# Side-chain replacements in a minibinder against a DUF1499 domain-containing protein

Target, a DUF1499 domain-containing protein: MKRWFLMLVVTGAMLTQARAEGVLMPACPDSPNCVSSLAPEEDSHYVAPLNVPADMSETEMWMRLRTAIEETGGVITAQDSMRLDATYTTRFLRFVDDVTVIWNPVNRTLDIRSASRTGYYDFGANRRRVEAIRKAFLKPRGKPV

Starting binder: LFEEILADLLKYQDVMREKAKTMTKEEIKAAHEEVMRQLEEFMNEEGLDDEAQREFLKQFQRDHYKEVMRKKAEQLQ

Folding the sequences together gives this model.
């Protein structure tokens, strides 16, 4: 029992280090079931990043992004100061798509990638997902008093 | 609901196109039967009665056939 506690402490320290180092977004594969804002604009994988309004704080930005992902059916699996990871799982056959979002404070953009784990064709699902997230992220805040 | 089920079934067929190359006819048939069983269970959980399920399946067969023929036309170009 005490040996397990020591392992957990070591694991915790390593997780903190890994969190700080995990900012890269992989390129899309050749398959059409991936979209990325880091693809060239003329690439069929291209999707626009999320533009962050100049007057939005980083705290509010992340809150809105988390809300947008959750409202569109995503589950957040990891987050740090620069990166958020989420999964979308279909209700019927339980296919999983991965969403990665990386904050670019220089451009004030959220770079975003949405990609299916399996198959070749997604029939536009990953692109539609990014556009749904964008719409929810930019939606005027409802202010129930 | 219909678009959600259709998208998953089209993805399933896309995945099975590669997997079926290494499967027996019996394994392929069993996989398709299992997906159809899961579809009926899913529609039951969504509250569709028997008539609604039949109409849903008819619509799916029609739209699935159109999509398969569209993909074949693309491949033959």

All structures and effects described here were computed, and none was measured by experiment.

## Along helices 1 and 2

The first mutant changed binder Ala7 to Glu in helix 1, where the alanine had no steady contact with the target. Predicted affinity improved. Glu7 formed a salt bridge with target Arg128, a likely source of the gain. Meanwhile, binder Lys11 lost its salt bridge to target Asp97 and settled against target Phe123, which binder Glu67 no longer touched. This mutant became the parent, the design on which further replacements were made.

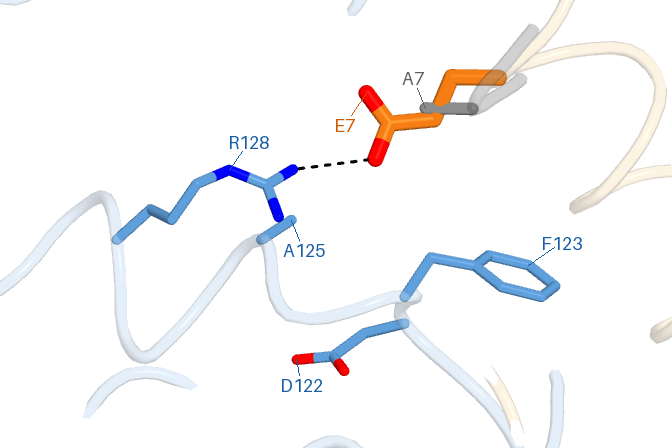
Ala7 to Glu near target Asp122, Phe123, Ala125 and Arg128, with the old side chain gray, the new one orange and target residues blue. Throughout, dashed lines are the polar contacts of just the one model drawn; the text follows the consensus of the predictions, so the two can differ.

Lys19 to Arg altered another helix 1 residue with no lasting target contact. Modelled recognition of the target was intact. The arginine found no partner either, and it kept the same charge. Lys19 stayed in the parent.

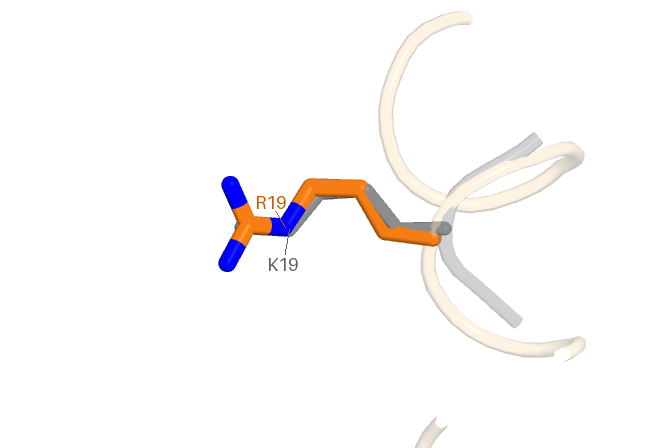
Lys19 to Arg, with no target residue close enough to be drawn.

In helix 2, Val35 rested against target Leu93. Applied to the parent, Val35 to Ile was binding-neutral in the prediction. Isoleucine kept that contact, and binder Gln75 reached target Phe123. Either branched hydrophobic residue seemed to suit this spot, and the valine was retained.

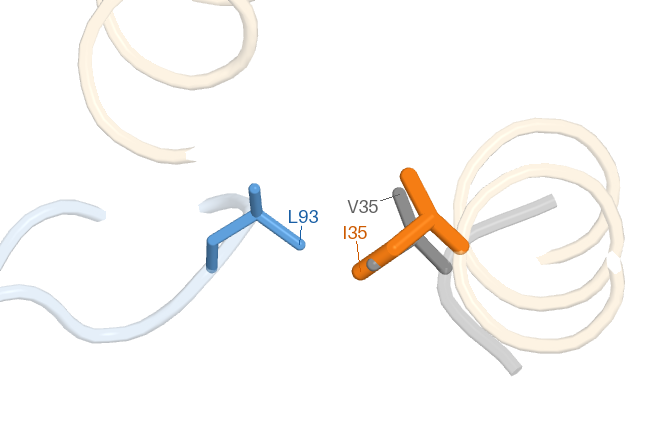
Val35 to Ile beside target Leu93.

Leu10 to Pro replaced a helix 1 residue that lay against target Phe123. The mutant was expected to lose affinity. Proline still touched Phe123, but three other binder contacts disappeared: Glu7 with target Arg128, Asp8 with target Phe95 and Val35 with target Leu93. Proline lacks the amide hydrogen that a helix needs for its backbone hydrogen bonds, so it probably distorted this stretch.

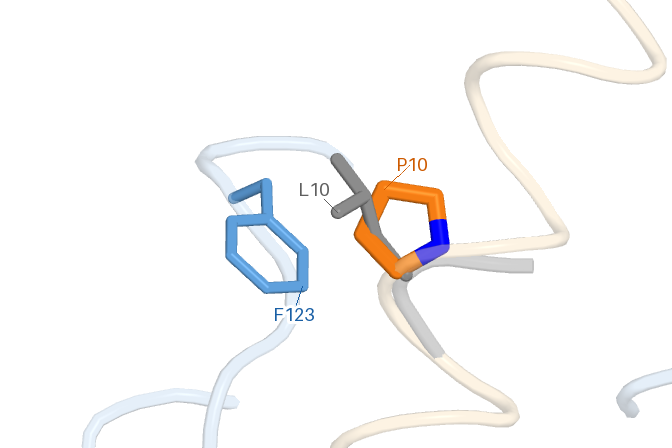
Leu10 to Pro beside target Phe123.

## Near target Phe92 and Tyr121

Binder Leu9, in helix 1, packed against Phe92 in a target loop. For the Leu9 to Asp mutant, computed affinity declined. Aspartate made no steady target contact, presumably because a short, charged side chain was a poor partner for an aromatic ring.

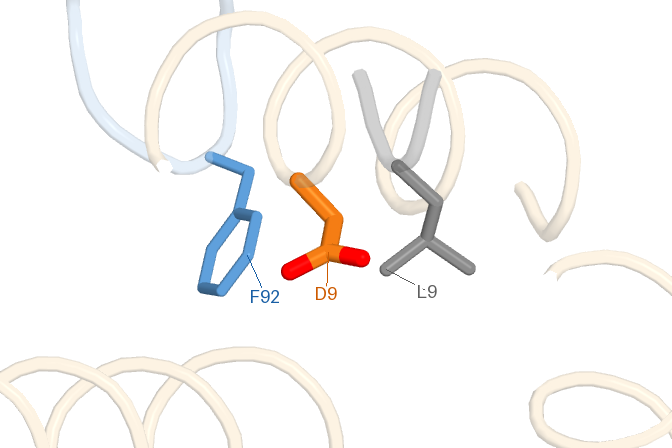
Leu9 to Asp near target Phe92.

Phe42 to Met changed a helix 2 residue that leaned on target Arg91 and Phe92. Predicted recognition was preserved. Methionine kept both contacts, and binder Asp8 added a hydrogen bond to the backbone of target Phe92. A flexible nonpolar chain apparently could stand in for the ring, but with no clear gain the parent kept Phe42.

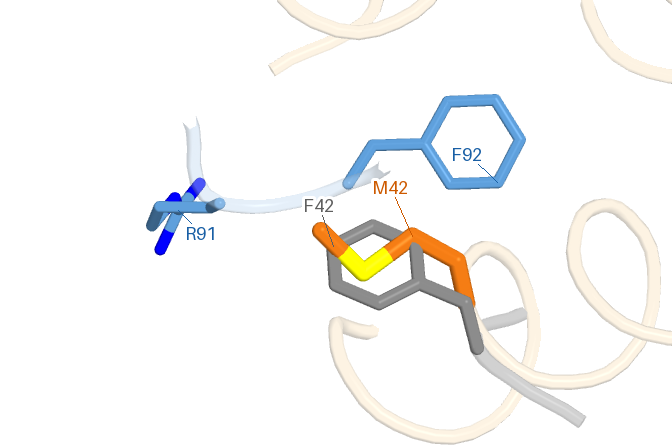
Phe42 to Met beside target Arg91 and Phe92.

Arg17 in helix 1 only grazed target Tyr121. Introducing Arg17 to Glu made no clear difference to modelled binding. Glutamate had no steady target contact, suggesting that the original one had contributed little. The parent was unchanged.

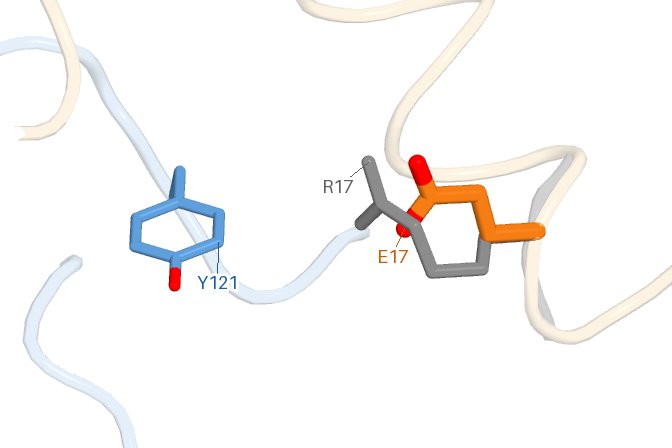
Arg17 to Glu near target Tyr121.

Leu9 to Ile returned to the helix 1 position that packed against target Phe92. This mutant was expected to keep the parent's affinity. Isoleucine held the contact that aspartate had lost, consistent with a need for nonpolar surface more than for leucine's exact shape. Leu9 was retained.

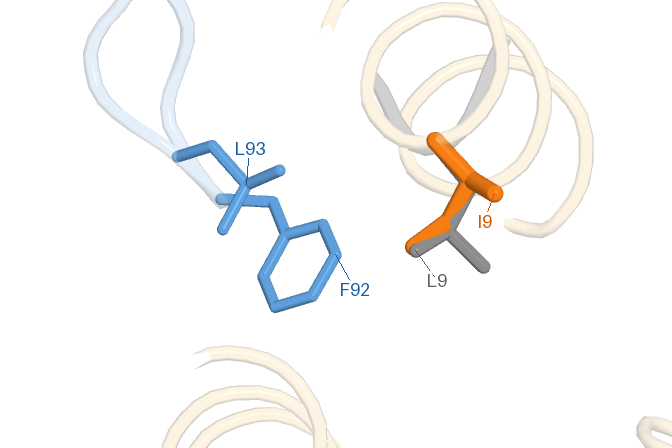
Leu9 to Ile near target Phe92 and Leu93.

Phe42 to Tyr added a hydroxyl to the helix 2 ring that met target Arg91 and Phe92. Predicted affinity fell. Tyrosine still touched both residues, but binder Val35 lost its contact with target Leu93. Since methionine had been tolerated, the polar hydroxyl on a rigid ring may have fitted poorly and shifted the neighbouring packing.

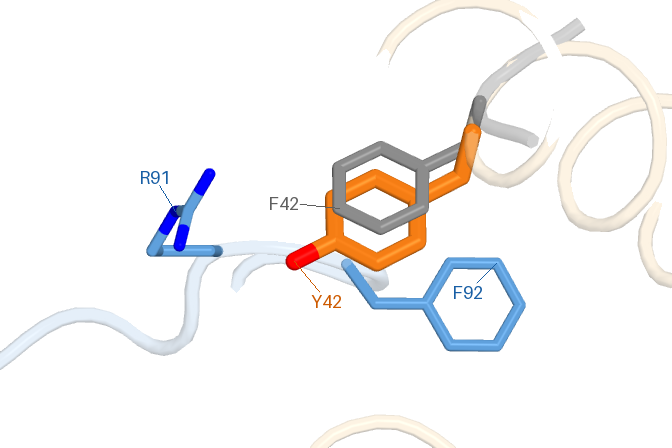
Phe42 to Tyr beside target Arg91 and Phe92, with the old binder laid onto the new pose.

## The target-facing side of helix 1

In the parent, Tyr12 lightly brushed target Leu93 and Phe95. In the Tyr12 to Glu mutant, computed recognition was far poorer. The complex could not be placed with confidence, so no new contacts could be assigned. The light original contacts did not explain so large a loss. Possibly a charge was unwelcome beside these hydrophobic residues, or the ring had supported the binder's own fold.

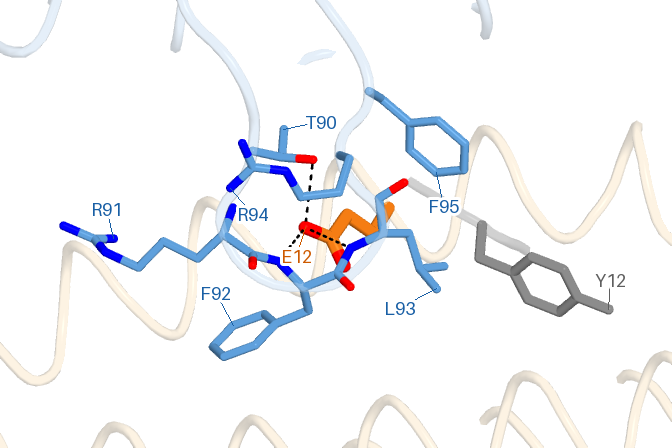
Tyr12 to Glu near the target stretch from Thr90 to Phe95.

Binder Asp8 hydrogen-bonded to target Thr90 and the backbone of Leu93, and nestled against Thr90, Phe92, Leu93 and Phe95. Applied to the parent, Asp8 to Leu strongly disfavored predicted binding. Leucine still touched Thr90, Phe92 and Phe95 but could make neither hydrogen bond. Binder Glu4 also lost its salt bridge to target Arg91, and new contacts from binder Glu7 to target Phe123 and binder Gln38 to target Phe92 did not compensate. Despite its hydrophobic surroundings, this site seemed to need a hydrogen-bond acceptor.

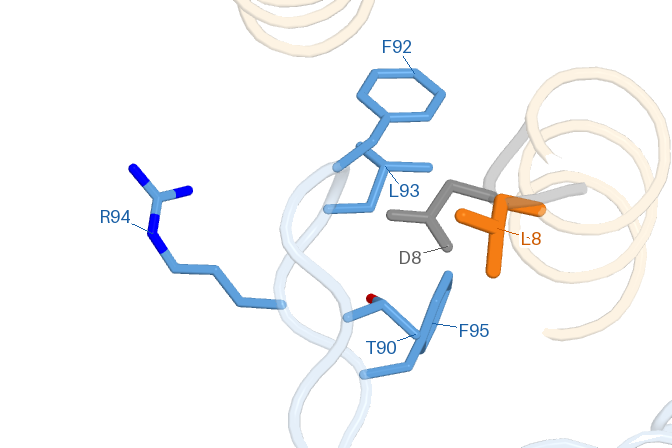
Asp8 to Leu among target Thr90, Phe92, Leu93, Arg94 and Phe95.

Glu4 to Arg reversed the charge of a binder residue that lay along target Arg91 and formed a salt bridge with it. The mutant was predicted to lose affinity. Two positive charges now sat close together, so repulsion had probably replaced attraction.

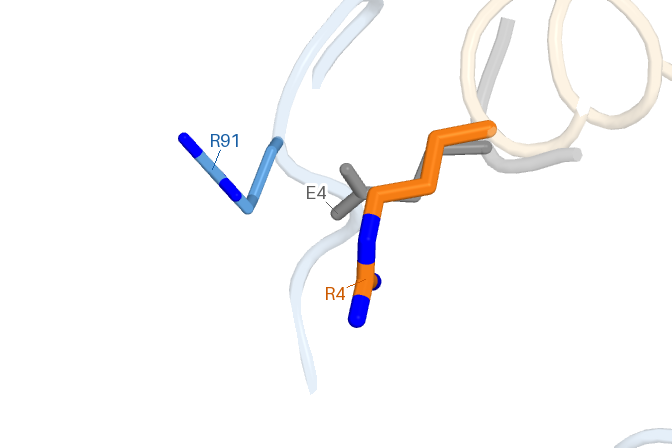
Glu4 to Arg beside target Arg91.

Leu10 to His put a polar ring where the leucine had touched target Phe123. Computed affinity held steady, and the parent kept Leu10. Histidine preserved the contact, which supported the idea that proline's problem had lain in the backbone.

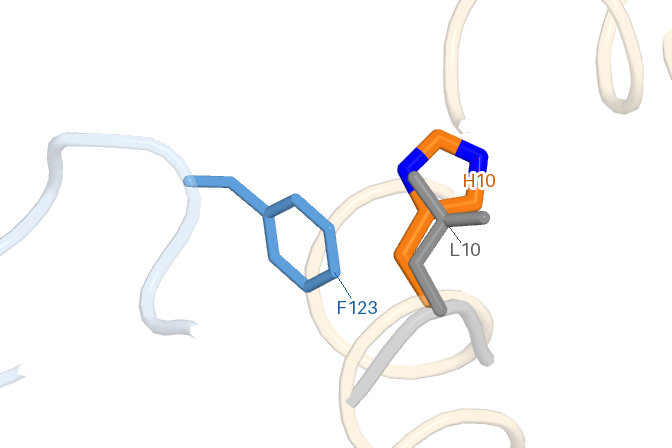
Leu10 to His beside target Phe123.

Leu9 to Arg placed a long, positive side chain at the position that packed against target Phe92. Modelled recognition was poorer. Arginine made no steady target contact. Binder Lys11 left target Phe123 and hydrogen-bonded to target Ser116 and the Thr118 backbone, while binder Asp8 bonded to the target Phe92 backbone. Both charges had now given up the packing that isoleucine kept, pointing to a hydrophobic requirement at position 9.

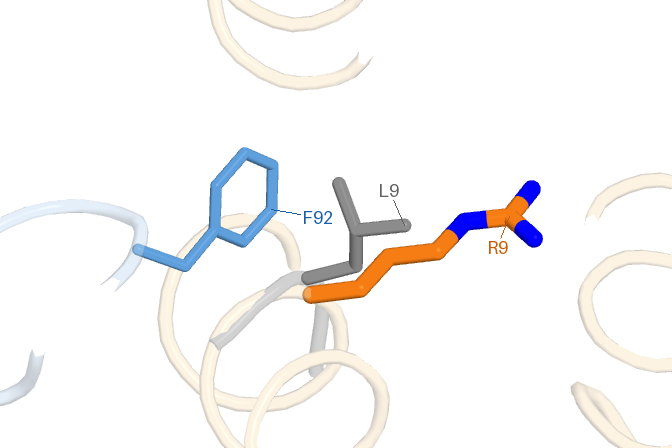
Leu9 to Arg near target Phe92.

## Across the three helices

Leu39 in helix 2 also lay against target Phe92. Applied to the parent, Leu39 to Arg was computed to be binding-neutral. Unlike Arg9, Arg39 stayed on the ring, perhaps using its aliphatic stem while its charge remained in solvent. Binder Lys11 traded target Phe123 for hydrogen bonds to the backbones of target Thr118 and Tyr121, and binder Lys72 reached Phe123. The replacement was not carried forward.

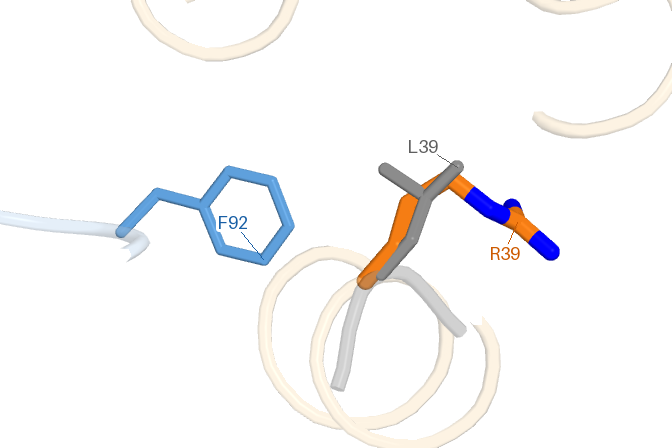
Leu39 to Arg beside target Phe92.

Gln61 to Met changed a helix 3 residue with no steady target contact. The mutant was expected to gain affinity, and it became the new parent. Methionine made no steady contact either, so the contacts did not explain the result. Better packing within the binder was one possibility.

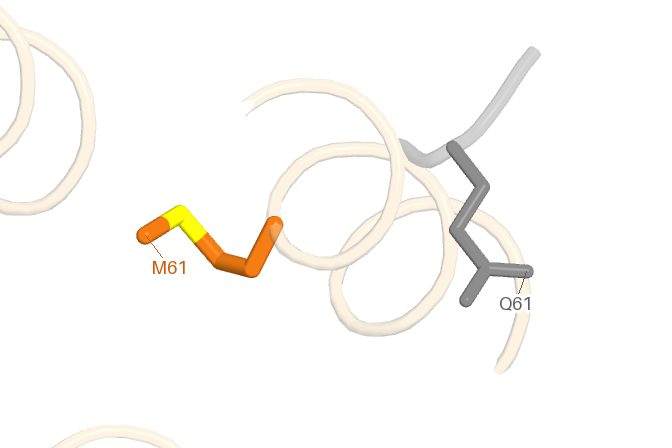
Gln61 to Met, with the old binder laid onto the new pose and no target residue close enough to be drawn.

Asp8 to Gly removed the helix 1 side chain that hydrogen-bonded to target Thr90 and the Leu93 backbone and also packed against Phe92 and Phe95. Predicted affinity declined. Glycine only skimmed target Phe92, Leu93 and Phe95. Binder Tyr12 lost its contact with target Phe95, while binder Gln38 gained one with target Leu93. As with leucine, the missing hydrogen bonds were a likely cause, and glycine may also have loosened the helix.

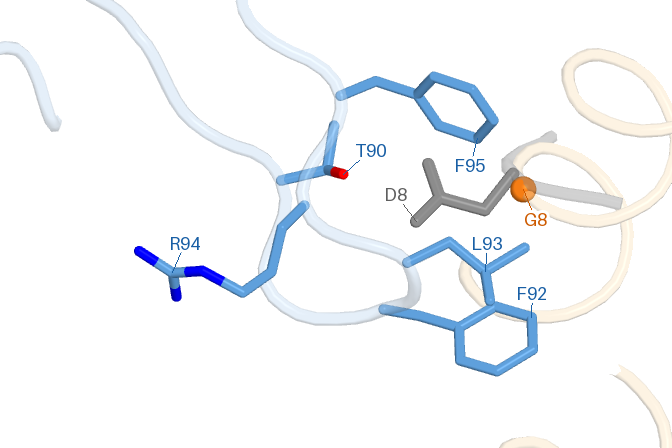
Asp8 to Gly among target Thr90, Phe92, Leu93, Arg94 and Phe95.

## The interface as a whole

The best design carried Ala7 to Glu and Gln61 to Met. Its predicted binding was far better than that of the starting binder, and its interface was modelled with confidence.

Final binder: LFEEILEDLLKYQDVMREKAKTMTKEEIKAAHEEVMRQLEEFMNEEGLDDEAQREFLKQFMRDHYKEVMRKKAEQLQ

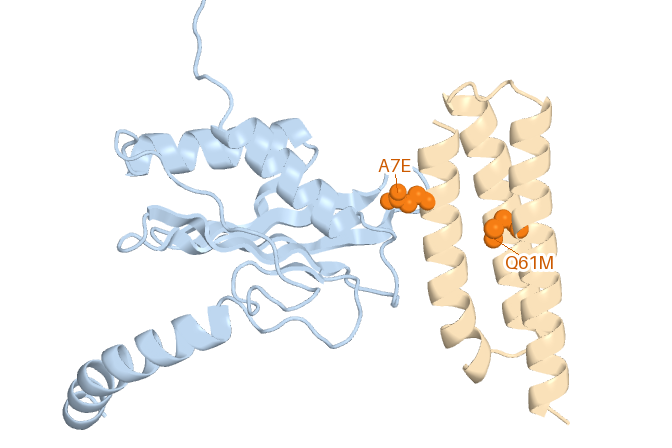
The final complex, with the target pale blue, the binder pale orange and the side chains that differ from the start shown as orange spheres.

The predictions favored a binder whose helix 1 carried most of the interface, with acidic residues at three sites: Asp8 hydrogen-bonding to target Thr90 and the Leu93 backbone, Glu4 pairing with target Arg91, and Glu7 pairing with target Arg128. Around target Phe92, Leu93 and Phe95, they favored mainly nonpolar packing from the binder: Leu or Ile at 9, Tyr at 12, Val or Ile at 35, and Phe or Met at 42. Binder position 10 accepted Leu or His against target Phe123, and position 39 accepted Leu or Arg against target Phe92. Away from the contacts, Met was preferred to Gln at 61.

Other modelled contacts were never tested by replacement: binder Ile5 with target Phe92, Lys11 with Phe95 and Phe123, Asp14 with Tyr120 and Tyr121, Val15 with Thr118, and Glu46 with Arg91.

The predictions argued most strongly against Leu at binder position 8 and Glu at 12. They also disfavored Gly at 8, either charge at 9, Arg at 4, Tyr at 42 and a proline at 10 within helix 1.